The target is profilin from Pseudomonas: MSWQAYVDNNLVGTGFVSQGAILGLDGSTWASSPGLCIAPDQIKPVADGLAGILDLGELLKKGLTVNFKKYLVVSPPDSKIITGRGYGDGIVITKTKHSIIVGFHYDSMAPGKCASAVEKLADELIELGY

The starting binder is a nanobody, numbered sequentially along its chain: QVQLQESGGGLVQSGGSLRLSCAASRNVSSLQGAGWYRQAPGNQRELVASILFSGITNYVDSVKGRFTISRDIAENTVYLQMNSLNPEDTAVYYCKGLFWLSGSSDLYWGKGTQVTVSS

In silico complex, binder last:
């Protein structure tokens, strides 16, 4: 499946992302690494906030629950890429024109490189109109 | 390094058709997506049509129903079939490809092919 190739190559295959996912803006999963369970209710409000449809401020202050884990948001409220710290890992979330891209990294991995890999894929898809 | 080469441009009468081809120089690279762009004199380069590895396509409104993007994965070639051409379609058409190469992805531009539609 071509969406799975983006997860496997462009996210996980970089070596800076432990697990990744690409979801539709409605929160439905298009592709994911094995073992992830990202519910639409967990991710769609984040995507809506990144799109300017919802105010993310209060939601991000309380933290995020994604893949049944809690993440403390550590990125600025006006960032186009959301980064968070969890127990033993970190998360990166951004959107494209038509999708949501999520990357995870272990504590031992560089959060900035994970964010860069997620952002690079997002930029490439946006360049192609997605 | 990937090299992209467009072909199929030229002069055509209004209402006519052209088929553009964009061929990649390497078969070992994984094509993840491609797009056709155009640039008329005095304008910025704009996306016209795109296709992802899954076959999902996207078109700008001005070409919907007239243009069709397609690909041949085995030949690493992307096509743009342009029907019902009008003078406003006159531009240099560029191919852009997203390739997975040696542990990373990158976007590559073609050199462009001129399309001229006479009234």

All structures and binding outcomes here come from computation, and none has been measured.

## Step 1: Trp100

Swapping in p.Trp100Tyr is predicted to leave the nanobody a far weaker binder. In CDR3, Trp100 rests against the target's Asn9 and Asn10, while the tyrosine variant has no reliable pose. The smaller ring may cover that polar patch less well. The starting design remains the incumbent, our best so far.

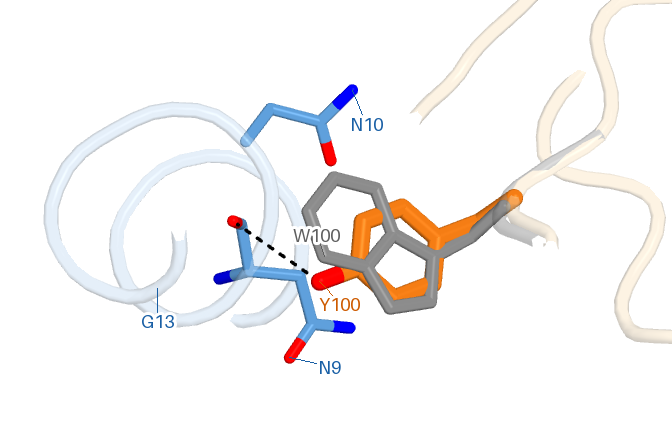
Position 100 with p.Trp100Tyr, near target Asn9, Asn10 and Gly13, with the old side chain gray, the new one orange and target residues blue. Throughout, dashed lines are the polar contacts of just the one model drawn; only those that persist from model to model count as bonds in the text.

## Step 2: Asn58

With p.Asn58Arg, predicted association is strongly disfavored relative to the incumbent. This CDR2 asparagine only grazes the target's Leu128, Gly129 and Tyr130. The variant cannot be placed with confidence, perhaps because a long, charged side chain lacks room there. Asn58 stays.

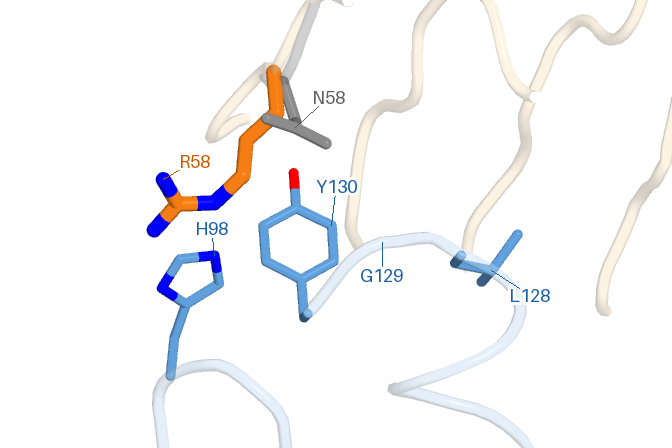
The p.Asn58Arg variant laid onto the incumbent's pose, near target His98, Leu128, Gly129 and Tyr130.

## Step 3: Gly33

Once p.Gly33Gln is present, the binder's hold is expected to loosen sharply. Gly33 in CDR1 lies just within reach of the target's Tyr6 and Leu128, and glutamine yields no dependable complex. Having no side chain may be what lets the surfaces approach, so glycine is kept.

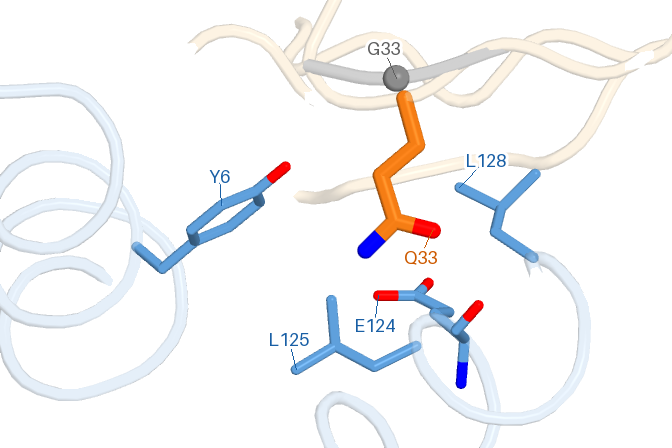
The p.Gly33Gln variant overlaid on the incumbent's pose, beside target Tyr6, Glu124, Leu125 and Leu128.

## Step 4: Phe53

The p.Phe53Met variant is predicted to associate more readily and becomes the incumbent. The CDR2 phenylalanine lay against the target's Ser2, whereas methionine just brushes Met1 and Tyr6. Elsewhere, binder Ser104 gains a hydrogen bond to target Lys120. The light local contacts explain little, though a flexible chain may help the binder settle.

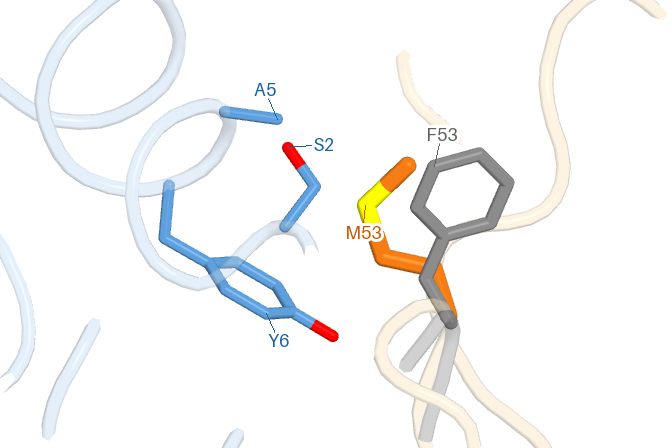
Position 53 with p.Phe53Met, near target Ser2, Ala5 and Tyr6.

## Step 5: Leu107

Introducing p.Leu107Ser gives a weaker predicted binder, so leucine stays. In CDR3, Leu107 leans on the target's Glu124 and Glu127, whose carbon stems offer nonpolar surface. Serine, probably too short, makes no lasting contact. Binder Leu47 picks up target Leu128, but binder Leu98 loses it, and hydrogen bonds from binder Asn58 and Ser104 disappear.

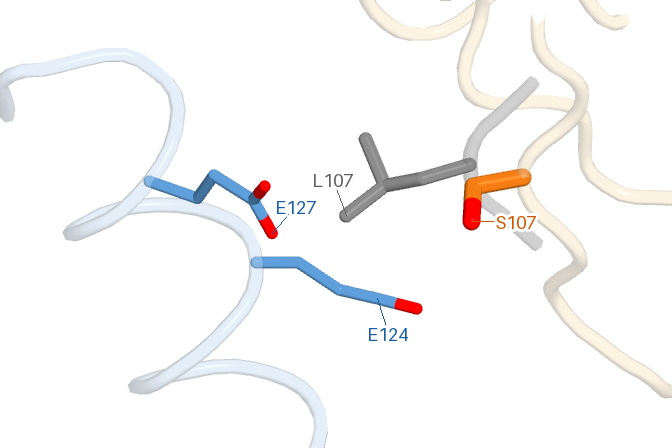
Position 107 with p.Leu107Ser, facing target Glu124 and Glu127.

## Step 6: Leu52

For the binder carrying p.Leu52Phe, computed association falls far below the incumbent's. Leu52 in CDR2 nestles among the target's Trp3, Leu125 and Tyr130. Phenylalanine is also hydrophobic but yields no trustworthy pose, suggesting that this cluster is particular about size and shape. Leucine is retained.

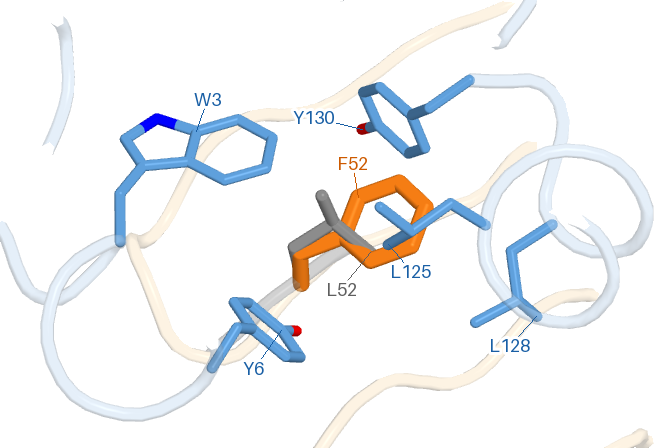
The p.Leu52Phe variant laid onto the incumbent's pose, among target Trp3, Tyr6, Leu125, Leu128 and Tyr130.

## Step 7: Ser105

With p.Ser105Val in place, the modelled grip loosens greatly, and the mutation is dropped. Ser105 in CDR3 hydrogen-bonds to the target's Glu124 and, through its backbone, to Lys120. The variant has no convincing pose, plausibly because valine trades the hydroxyl for nonpolar bulk beside charged groups.

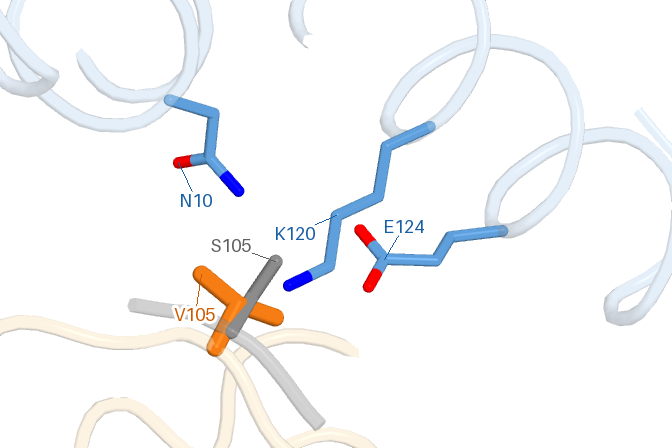
The p.Ser105Val variant overlaid on the incumbent's pose, near target Asn10, Lys120 and Glu124.

## Step 8: Ser54 and Ile56

The p.Ser54Pro/p.Ile56Val variant is expected to associate more readily, and both CDR2 mutations carry forward. Ser54 only skimmed the target's first residues, but proline sits against Ser2 and Trp3. Val56 preserves isoleucine's packing on target Trp3 and Tyr130 and its backbone hydrogen bond to Tyr130.

Binder Met53 also gains a backbone hydrogen bond to target Tyr6, and binder Leu107 reaches target Leu128. Proline may steady the loop, but the two mutations' contributions cannot be separated.

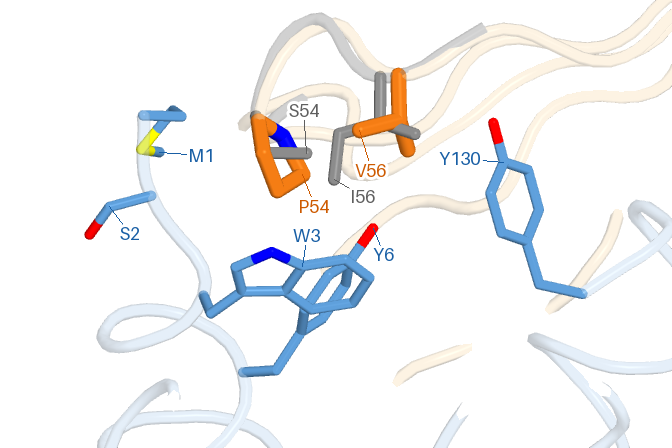
Positions 54 and 56 with p.Ser54Pro/p.Ile56Val, near target Met1, Ser2, Trp3, Tyr6 and Tyr130.

## Step 9: Met53

Swapping in p.Met53Ser weakens predicted binding, so methionine stays. Met53 now lies across the target's Met1, Ala5 and Tyr6, with its backbone bonded to Tyr6. Serine keeps only Met1, adding a hydrogen bond to that residue's backbone, and binder Pro54 loses target Trp3. The new bond apparently cannot offset these losses.

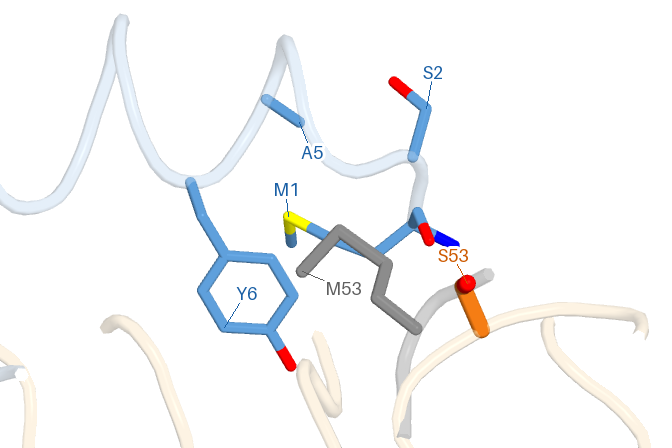
Position 53 with p.Met53Ser, near target Met1, Ser2, Ala5 and Tyr6.

## Step 10: Leu107

With p.Leu107Phe, predicted association is favored, making this the new incumbent. Like leucine, the ring contacts the target's Glu124, Glu127 and Leu128, and its broader face may cover them better. Binder Tyr37, in the framework, adds a hydrogen bond to target Glu127, although binder Leu98 loses target Leu128.

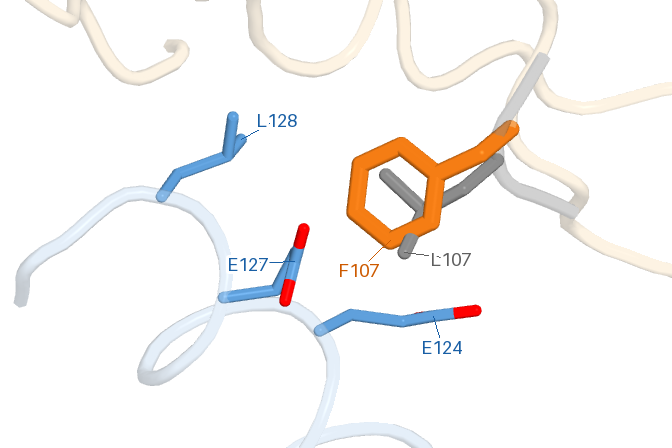
Position 107 with p.Leu107Phe, against target Glu124, Glu127 and Leu128.

## Step 11: Met53

When p.Met53Ser is made alongside Phe107, the predicted hold stays about the same, and the incumbent stands. Serine gives up the target's Ala5 but this time keeps Met1, Tyr6 and the backbone hydrogen bond to Tyr6, which binder Pro54 now touches too. Retaining Tyr6 may be why the same mutation is tolerated here.

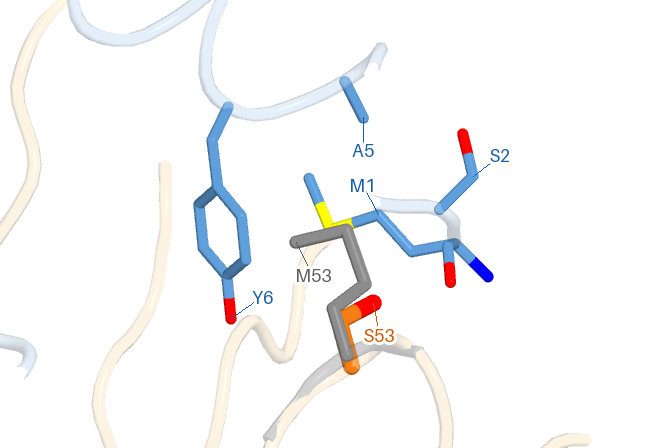
The p.Met53Ser mutation in the Phe107 background, near target Met1, Ser2, Ala5 and Tyr6.

## Step 12: Met53

The p.Met53Phe reversion is computed to associate less readily and is set aside. The ring touches only the target's Met1, losing Ala5, Tyr6 and the backbone hydrogen bond, although binder Pro54 gains Tyr6. As with serine, losing this position's contact with target Tyr6 accompanies a poorer result.

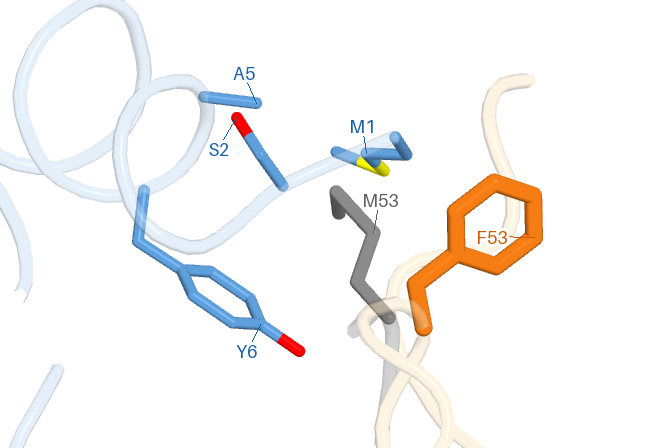
Position 53 with p.Met53Phe, near target Met1, Ser2, Ala5 and Tyr6.

## Step 13: Leu31

Introducing p.Leu31Phe makes a stronger predicted binder, which becomes the incumbent. Neither side chain at this CDR1 position touches the target consistently, so direct contacts do not explain the gain. The effect may be indirect, as binder Pro54 now meets target Tyr6 and binder Leu98 regains target Leu128.

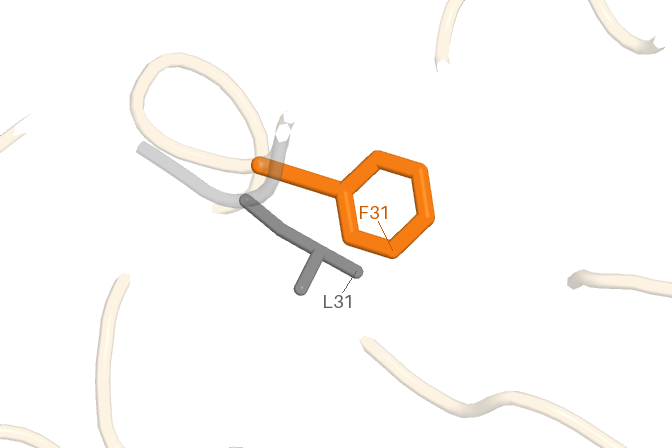
Position 31 with p.Leu31Phe, with no target residue close enough to draw.

## Step 14: Phe107

For the binder carrying p.Phe107Tyr, modelled association is heavily disfavored, so phenylalanine stays. Tyrosine keeps the packing on the target's Glu124, Glu127 and Leu128 and even hydrogen-bonds to the Glu124 backbone. However, binder Tyr37 loses a hydrogen bond to target Glu127, and binder Gln32, Met53 and Pro54 reshuffle their contacts near the target's N-terminus. Accommodating the hydroxyl may shift the whole binder.

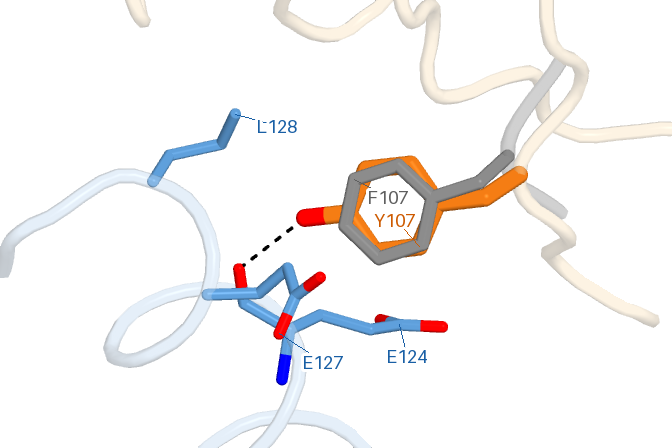
Position 107 with p.Phe107Tyr, against target Glu124, Glu127 and Leu128.

## Step 15: Ser50 and Phe107

With p.Ser50Tyr/p.Phe107Gly present, the hold is predicted to loosen drastically, and neither mutation is kept. Ser50 in CDR2 touches the target's Leu128 and hydrogen-bonds to its backbone, while binder Phe107 covers target Glu124, Glu127 and Leu128. No reliable pose remains, which could reflect crowding by tyrosine, the missing ring at 107, or both.

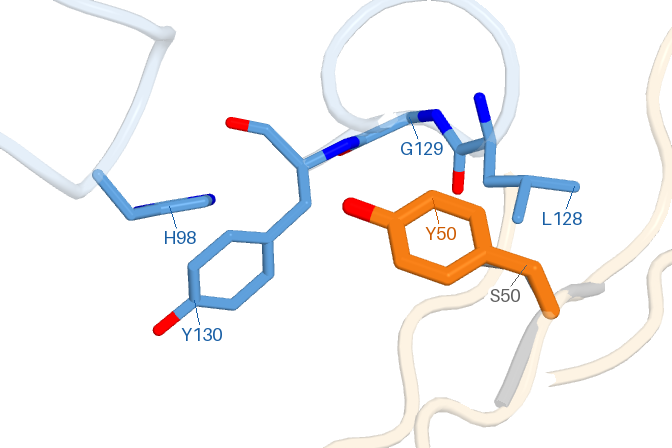
The p.Ser50Tyr mutation laid onto the incumbent's pose, near target His98, Leu128, Gly129 and Tyr130.

## Step 16: Leu98 and Phe107

The p.Leu98Phe/p.Phe107Trp variant is expected to associate far less readily, leaving the incumbent in place. Both original CDR3 side chains press on the target's Glu124 and Leu128. Enlarging them together gives no credible pose and may overfill that shared space, though neither mutation can be singled out.

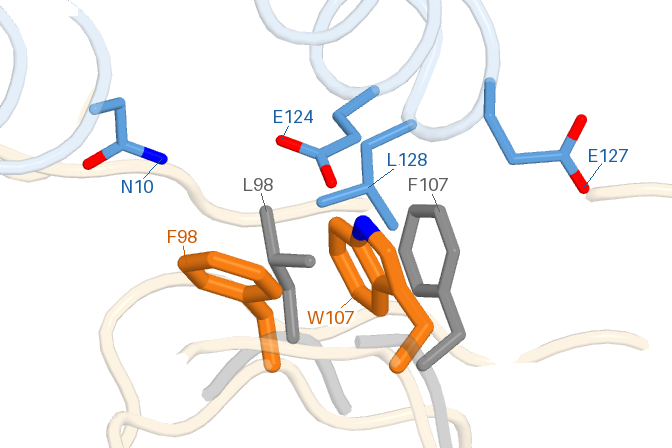
The p.Leu98Phe/p.Phe107Trp variant overlaid on the incumbent's pose, near target Asn10, Glu124, Glu127 and Leu128.

## Step 17: Pro54

Swapping in p.Pro54Asp leaves a much weaker predicted binder, so proline stays. Its ring contacts the target's Ser2, Trp3 and Tyr6, whereas aspartate packs only against Ser2 and hydrogen-bonds to Trp3. Binder Leu52, Val56 and Asn58 each lose a contact, which gains at binder Trp100 and Ser105 apparently cannot repay. A charged, more flexible residue may unsettle CDR2.

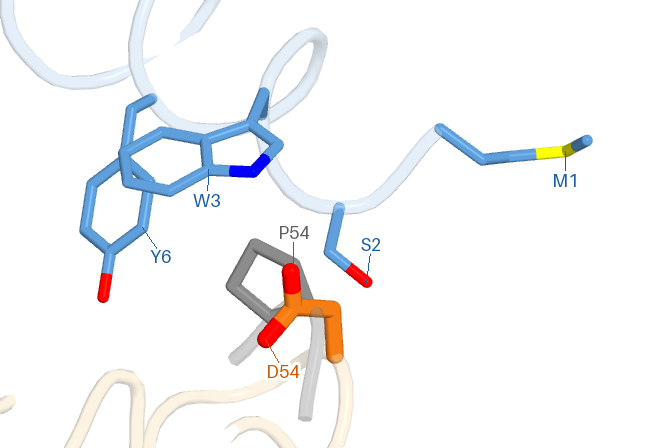
Position 54 with p.Pro54Asp, near target Met1, Ser2, Trp3 and Tyr6.

## What this profilin asks of a binder

The best design carries p.Leu31Phe/p.Phe53Met/p.Ser54Pro/p.Ile56Val/p.Leu107Phe and is predicted to bind far better than the start, with a confidently modelled interface.

Its sequence is: QVQLQESGGGLVQSGGSLRLSCAASRNVSSFQGAGWYRQAPGNQRELVASILMPGVTNYVDSVKGRFTISRDIAENTVYLQMNSLNPEDTAVYYCKGLFWLSGSSDFYWGKGTQVTVSS

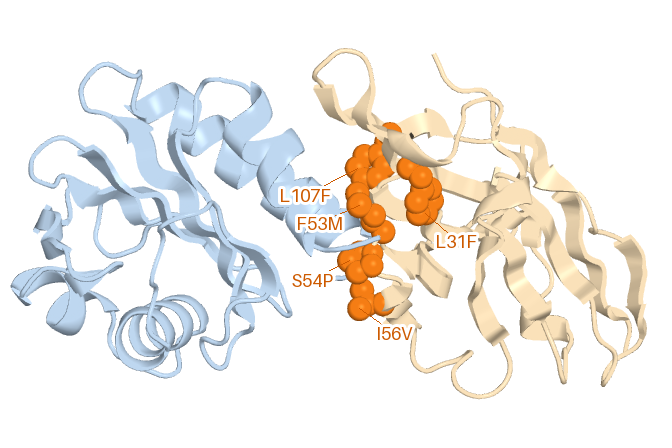
The final complex, with the target pale blue, the binder pale orange and side chains that differ from the start as orange spheres.

The predictions favor closely fitted nonpolar side chains over the target's two terminal helices and adjoining loops. In CDR2, binder Leu52 sits among target Trp3, Leu125, Leu128 and Tyr130, with Pro54 and Val56 sharing that Trp3. Binder Met53 spans target Met1, Ala5 and Tyr6, and serine matches it in only one background. In CDR3, binder Leu98 and Phe107 cover target Glu124 and Leu128, while Trp100 lies on target Asn9 and Asn10. Binder Phe31 appears to help indirectly.

The favored design also keeps its polar anchors. Binder Lys96 forms a salt bridge with target Glu127, which binder Tyr37 hydrogen-bonds. Binder Ser104 and Ser105 engage target Lys120 and Glu124, binder Gln32 bonds to target Tyr6 and Asn10, and binder Ser50 bonds to the backbone of target Leu128.

On the binder, the predictions argue against extra bulk at Gly33 and Leu52, phenylalanine at 53, aspartate at 54, arginine at 58, tyrosine at 100, valine at 105, and serine or tyrosine at 107. They also give little reason to chase a new hydrogen bond when it costs the fit around it.